# Designing a minibinder against a bacterial multi-ubiquitin domain protein

The site on this bacterial multi-ubiquitin domain-containing protein poses a problem of mixed chemistry. Its strands and loops expose isoleucine and valine right beside charged and amide side chains. A binder has to cover the nonpolar groups while leaving the polar ones either a partner or access to water.

Target sequence: MSPEDKPSKPEKPDNPSRYEIIVNGQVQEVPSATVTFEQIVALAFPEHSSNTDLTFVITYRKAHSPKEGSLAEGGSVEVKHRGTIINVTFTRRS

Starting binder, 89 residues: SRKEKEKIAEVIKKYPDKIIELLEKAAKSGKYSEEERKIFKNFIDFLKYVSKYFDEEEFEEYVLMFLEDGDYGKQIFKVLREFVKEVLN

The two are predicted to dock like this:
Amino acid sequence: MSPEDKPSKPEKPDNPSRYEIIVNGQVQEVPSATVTFEQIVALAFPEHSSNTDLTFVITYRKAHSPKEGSLAEGGSVEVKHRGTIINVTFTRRS
Amino acid sequence: SRKEKEKIAEVIKKYPDKIIELLEKAAKSGKYSEEERKIFKNFIDFLKYVSKYFDEEEFEEYVLMFLEDGDYGKQIFKVLREFVKEVLN
Repeated sequence: MSPEDKPSKPEKPDNPSRYEIIVNGQVQEVPSATVTFEQIVALAFPEHSSNTDLTFVITYRKAHSPKEGSLAEGGSVEVKHRGTIINVTFTRRS
Repeated sequence: SRKEKEKIAEVIKKYPDKIIELLEKAAKSGKYSEEERKIFKNFIDFLKYVSKYFDEEEFEEYVLMFLEDGDYGKQIFKVLREFVKEVLN
């Protein structure tokens, strides 16, 4: 008889299954507290998200920790369950 | 200006239903561009959302942050100027 055969009881997760952020003034839903640069660009500008001629600038406020800052390409922000504010702009690469 | 936007945010906090009514009328009036109307509708949705989930102090702070973003404040102010002046008299 092997102790590895005993099932472990799952604990109910305490984290919410969805998060609400405000991207350029619009409420958006995301499935995780960790929200990537690429996700944010796709939410803000879906028609431009794969355009390599553009440089996106992302800032955030009312996030978890840190509470505010800028988000670099390849990075992510930890958002609150509700109310994290994200602003996205873009310029052409020169 | 920041001081002017702060006063507007206080008025919006005090009269949120009237502000929404004014923005809805503006969006239907035919006086504004499609881009302007989208801003009005986004702000209405934003006000309803923030009033539902946040207290009065946070509500005012969120409103101020919205009005500070780019041209949003200018466009919203076009619609609300007369009412804000009336309330602040």

Every structure and binding outcome described here is computed rather than measured.

At the start, binder helix 3 lays N42, F46 and Y49 across target E20, I22, Q26 and V27. Helix 4 faces target R61, K62, G83 and I85, and the loop after it reaches target N24. Each trial makes one mutation in the binder and is compared with the baseline, the best design so far.

## 1. E68V

E68V leaves predicted binding about the same. Binder E68, in helix 4, forms a salt bridge with target R61, which valine only grazes. Neighbouring binder D69 picks up the bridge, which may make up for the loss. The starting design remains the baseline.

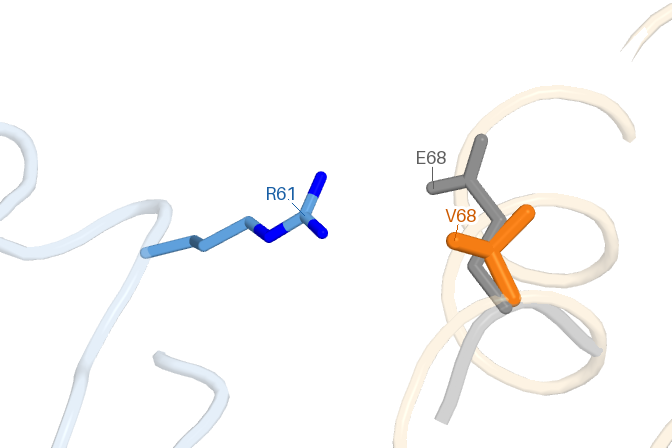
E68V beside target R61, with the old binder laid onto the new pose, the old side chain in gray, the new in orange and the target in blue. Throughout, dashed lines are the polar contacts of just the one model drawn; the text follows the consensus of the predictions, so the two can differ.

## 2. F46H

With F46H, the design is predicted to bind far more weakly. Binder F46 extends from helix 3 to rest against target I22, whereas the histidine variant cannot be placed reliably on the target. Histidine keeps a flat ring but is smaller and more polar, probably a poor match for an isoleucine surface.

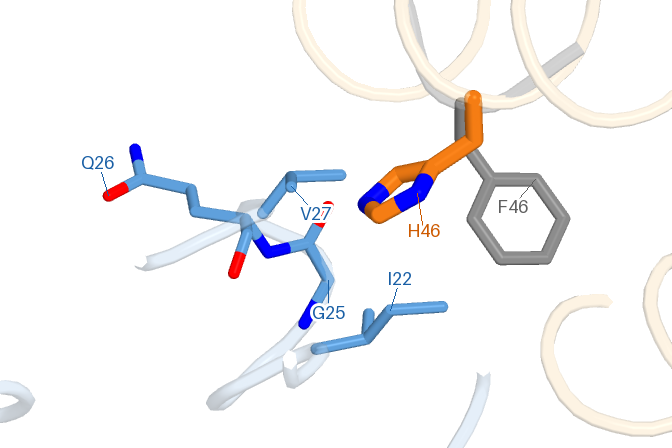
F46H laid onto the earlier design's pose, with target I22, G25, Q26 and V27.

## 3. F46E

F46E is also predicted to bind much more weakly. The ring that covers target I22 is gone, and no dependable bound arrangement emerges. A carboxylate here would probably have to shed water with no opposite charge to compensate. The baseline keeps F46.

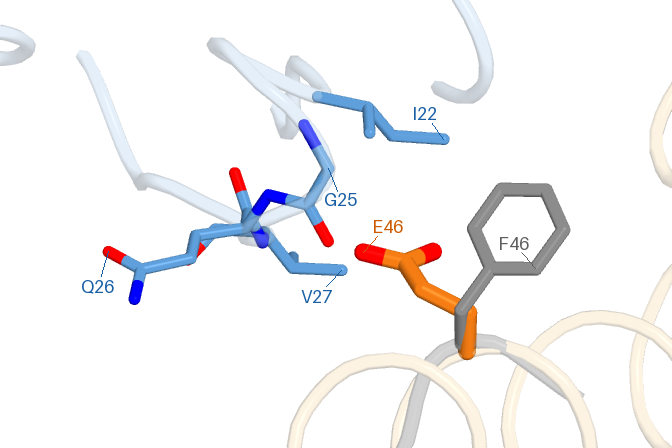
F46E laid onto the earlier design's pose, near target I22, G25, Q26 and V27.

## 4. D69E

The D69E variant is predicted to bind more tightly and becomes the baseline. In binder helix 4, aspartate just brushes target N87, while glutamate lightly touches target N24, G25, I85, I86 and N87. The extra methylene may let the same charge settle more comfortably, although such faint contacts do not fully explain the gain.

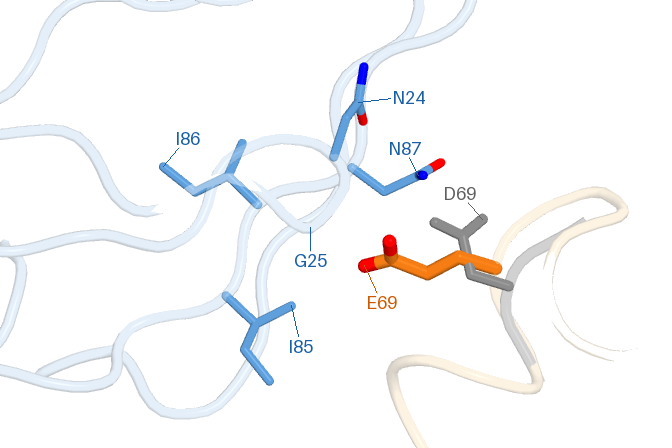
D69E among target N24, G25, I85, I86 and N87.

## 5. Y62H

Y62H gives a design predicted to bind far more weakly. Binder Y62, in helix 4, lies against target I22, K62, G83 and I85 and hydrogen-bonds to the G83 backbone. Histidine keeps that bond and the contacts with K62 and I85, but stops packing against I22 and G83. Binder N42 also loses its hydrogen bond to target Q26. The larger ring's coverage seems to matter beyond the hydrogen bond alone.

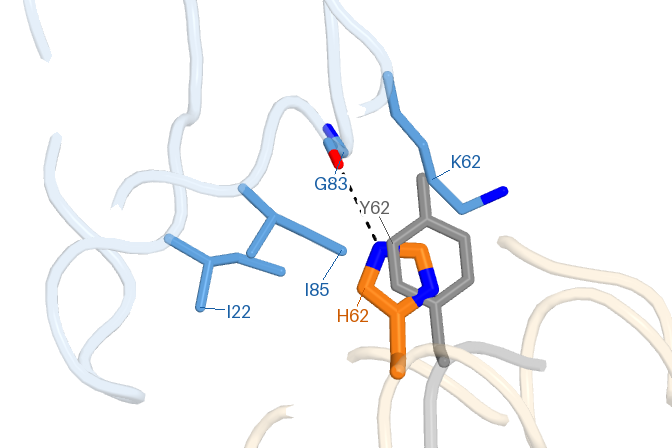
Y62H with target I22, K62, G83 and I85.

## 6. Y49E

After Y49E, the design is predicted to bind much more weakly. Binder Y49, in helix 3, packs against target E20 and V27 and hydrogen-bonds to E20. The variant has no trustworthy placement. A likely reason is that it removes the ring and puts a negative charge beside an acidic target residue.

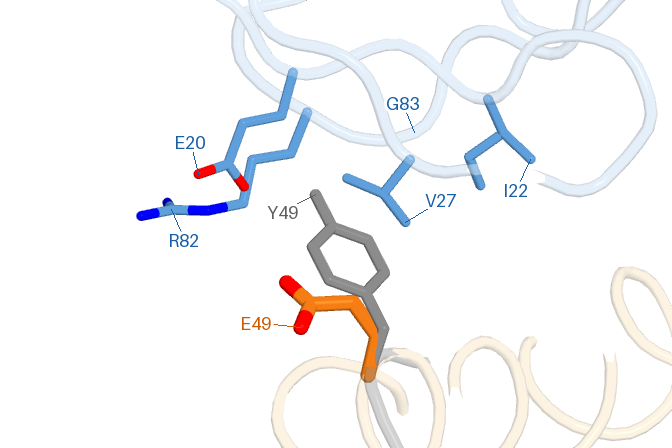
Y49E laid onto the earlier design's pose, with target E20, I22, V27, R82 and G83.

## 7. Y62A

Y62A is predicted to bind far more weakly, and its position on the target is uncertain. A methyl group can neither span target I22, K62, G83 and I85 nor hydrogen-bond to the G83 backbone as tyrosine does. Together with Y62H, this suggests that the position needs a large ring.

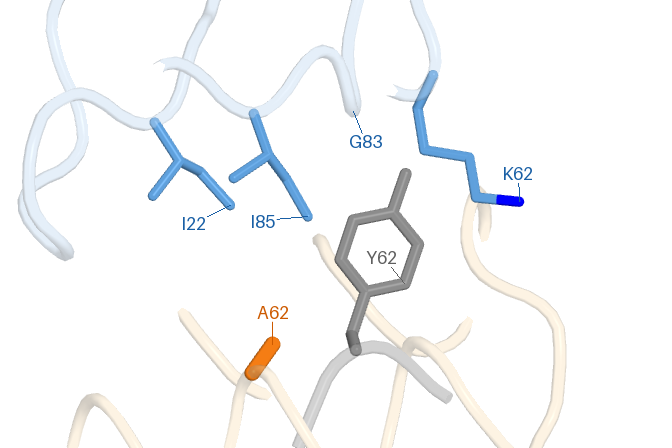
Y62A beside target I22, K62, G83 and I85.

## 8. Y72G

Y72G makes little difference to predicted binding and is not carried forward. Binder Y72, in the loop after helix 4, leans on target N24 and hydrogen-bonds to its backbone; glycine makes no lasting contact. Meanwhile, binder E69 gains a salt bridge with target R61, and binder N42 trades its contacts with target Q26 for a hydrogen bond to the target G25 backbone. These shifts may offset the missing ring.

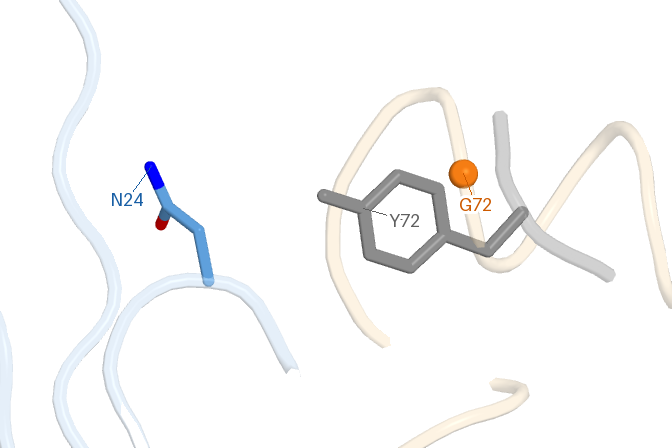
Y72G next to target N24.

## 9. F46Y

F46Y is predicted to bind about as tightly as the baseline, so F46 stays. Either ring packs against target I22. Elsewhere, binder Y49 gains packing with target R82, and binder E61 loses its packing with target K62. Set beside histidine and glutamate, tyrosine suggests that the six-membered aromatic ring is what counts, with room for a hydroxyl.

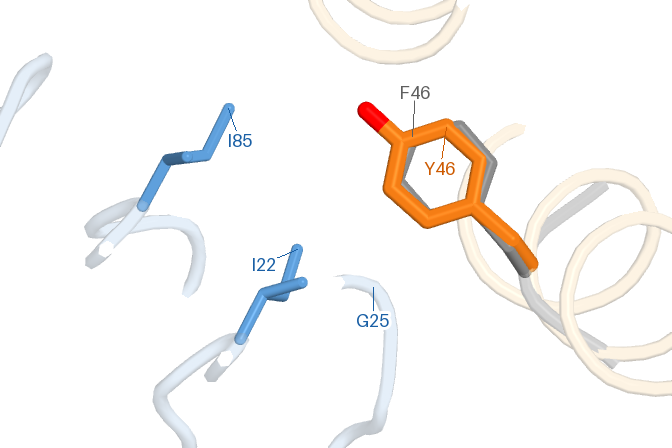
F46Y with target I22, G25 and I85.

## 10. D71P

With D71P, the design is predicted to bind more tightly, making D69E+D71P the baseline. Aspartate in this binder loop has no persistent target contact, while proline nestles against target N24 and N87. Binder E69 gains a salt bridge with target R61 and a backbone hydrogen bond to target N87. In exchange, binder N42 lets go of target Q26, and binder E61 stops packing against target K62. Proline may help both by adding contact surface and by restricting the loop so that E69 meets its partners.

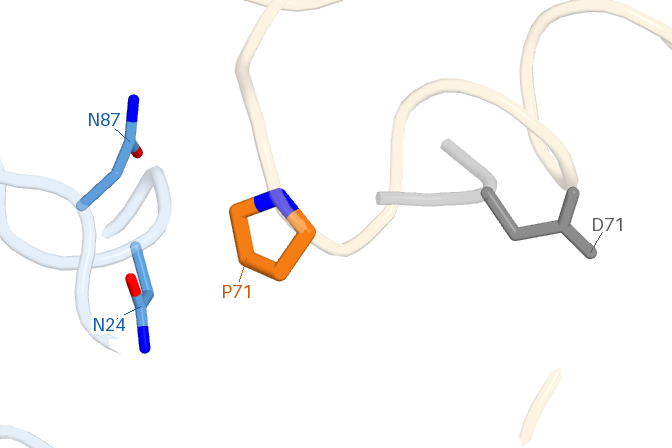
D71P with target N24 and N87, the old binder laid onto the new pose.

## 11. G70S

G70S leaves predicted binding essentially unchanged, and the baseline keeps glycine. Both residues only skim target N87 from the binder loop. Added packing of binder E69 with target R61, and of binder P71 with target T89, brings no clear benefit. A small polar side chain appears to fit here.

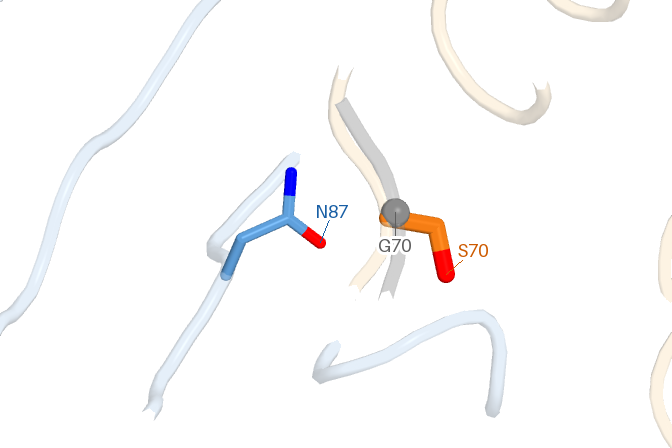
G70S beside target N87.

## 12. G70K

The G70K variant is predicted to bind much more weakly. Glycine lightly touches target N87, but lysine finds no stable partner. Binder E69 loses its backbone hydrogen bond to target N87, binder P71 leaves target N24, and binder Y62 leaves target I22. Binder N42 and E61 regain contacts with target Q26 and K62, respectively, without rescuing the design. Since serine is tolerated, lysine's length or positive charge is a likelier cause than the loss of glycine's flexibility.

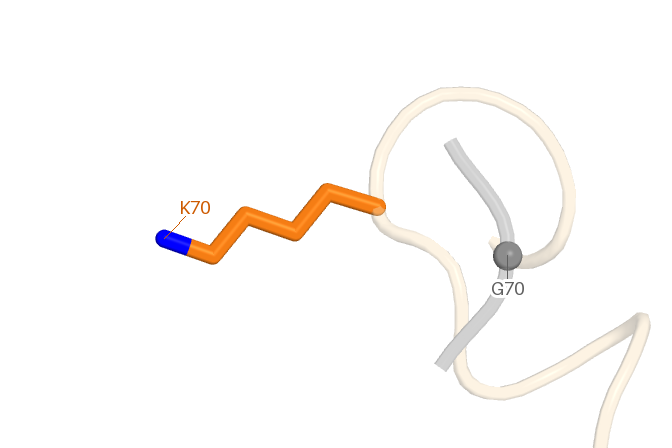
G70K with the old binder laid onto the new pose and no target residue close enough to draw.

## 13. M65L

Predicted binding holds roughly steady with M65L, which is not adopted. Binder M65, in helix 4, packs against target R61, K62 and I85, and leucine retains the last two. Either nonpolar side chain seems adequate for covering the isoleucine and the lysine's hydrocarbon stem.

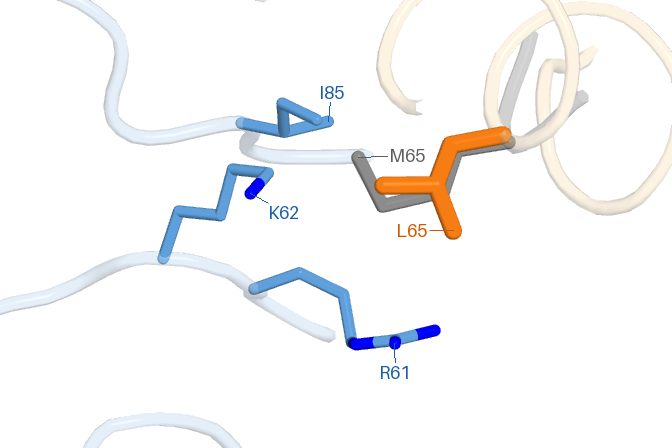
M65L with target R61, K62 and I85.

## 14. E69L

E69L is predicted to bind more weakly. Binder E69 has a salt bridge with target R61 and a backbone hydrogen bond to target N87; leucine instead packs against target N24 and N87. Binder P71 loses its packing with N24, although binder N42 gains a hydrogen bond to the target G25 backbone and binder E61 packs against target K62 again. Nonpolar contact with two amide residues apparently cannot replace the polar interactions, and E69 stays.

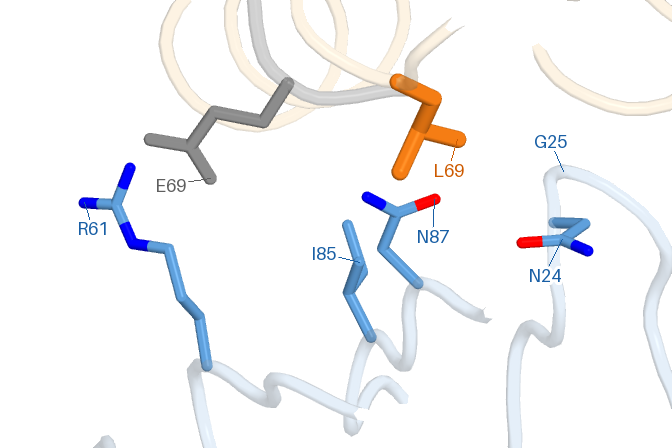
E69L among target N24, G25, R61, I85 and N87.

## 15. E61D

E61D has no appreciable effect on predicted binding, so the baseline stands. From binder helix 4, both glutamate and aspartate form a salt bridge with target K62. The flexible lysine can probably adjust to either length of acid.

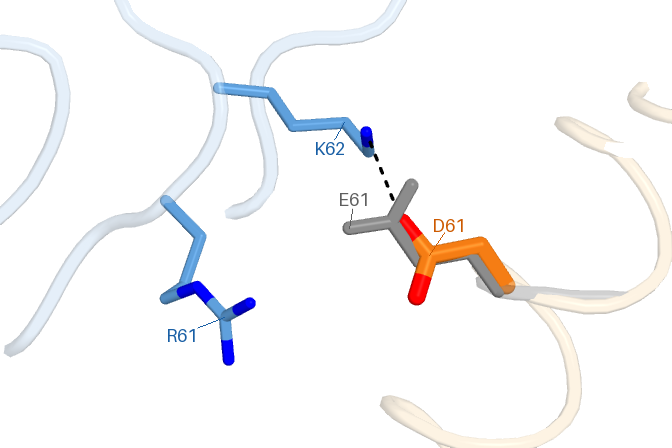
E61D near target R61 and K62.

## 16. E58T

With E58T, the design is predicted to bind about as well as before, and the mutation is not kept. Binder E58, in helix 4, has only a glancing contact with target K62, and threonine makes no regular contact. Binder Y49 gains a hydrogen bond to target R82 without evident benefit. Position 58 seems peripheral.

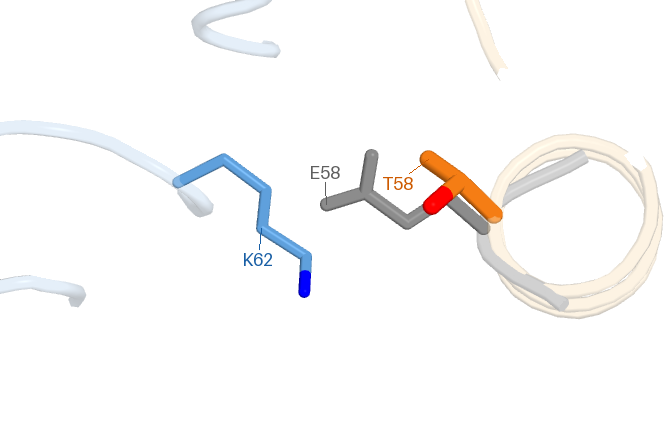
E58T beside target K62.

## 17. F46K

F46K is predicted to bind far more weakly. Lysine replaces the ring that rests on target I22, and the variant finds no convincing binding mode. With both charges and histidine disfavored and tyrosine tolerated, this position appears to need a broad, largely nonpolar face.

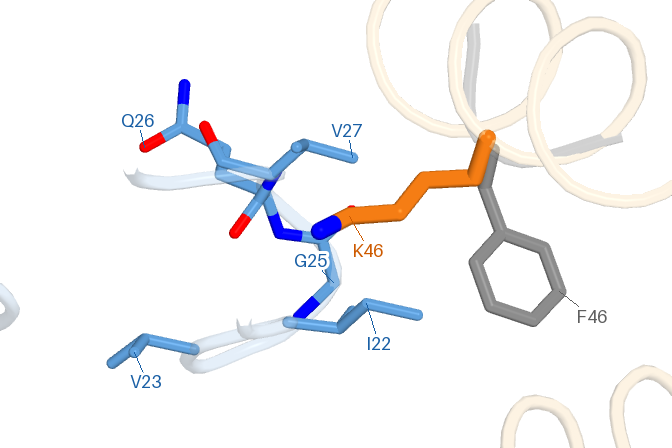
F46K laid onto the earlier design's pose, with target I22, V23, G25, Q26 and V27.

## The resulting design

The best design is D69E+D71P. It is predicted to bind far more tightly than the starting design, and its interface is modelled with confidence.

Final sequence: SRKEKEKIAEVIKKYPDKIIELLEKAAKSGKYSEEERKIFKNFIDFLKYVSKYFDEEEFEEYVLMFLEEGPYGKQIFKVLREFVKEVLN

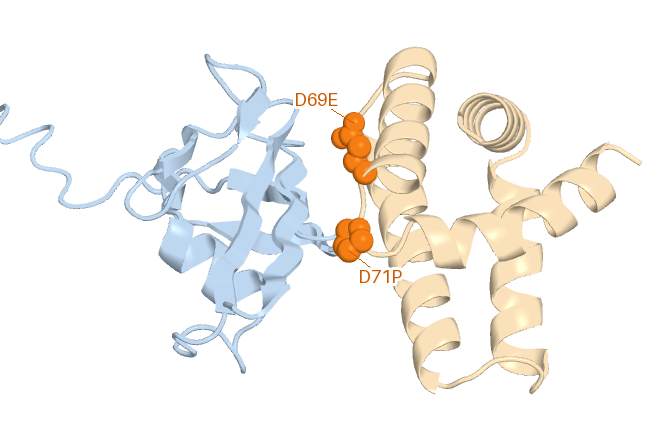
The whole final complex, with the target in pale blue, the binder in pale orange and the side chains changed by D69E+D71P as orange spheres.

## What this target wants from a binder

The predictions favor aromatic coverage of the target's nonpolar strand residues. Binder position 46 takes phenylalanine or tyrosine against target I22. Binder Y49 covers target I22 and V27 while hydrogen-bonding to E20, and binder Y62 spans target I22 and I85 while hydrogen-bonding to the G83 backbone. Methionine or leucine serves at binder position 65. Binder Y53, F54 and F66 add packing on the target loops but are untested.

Around this core, the predictions favor glutamate at binder position 69, reaching target R61 and N87, and proline at 71, against target N24 and N87. Either acid at binder position 61 pairs with target K62. Binder positions 58, 68 and 72 each tolerate the one substitution tried.

The predictions argue against charge or histidine at binder position 46, glutamate at 49, smaller side chains at 62 and leucine at 69. Binder position 70 is best kept small, as glycine or serine: it hardly meets the target, yet lysine there is predicted to weaken binding greatly.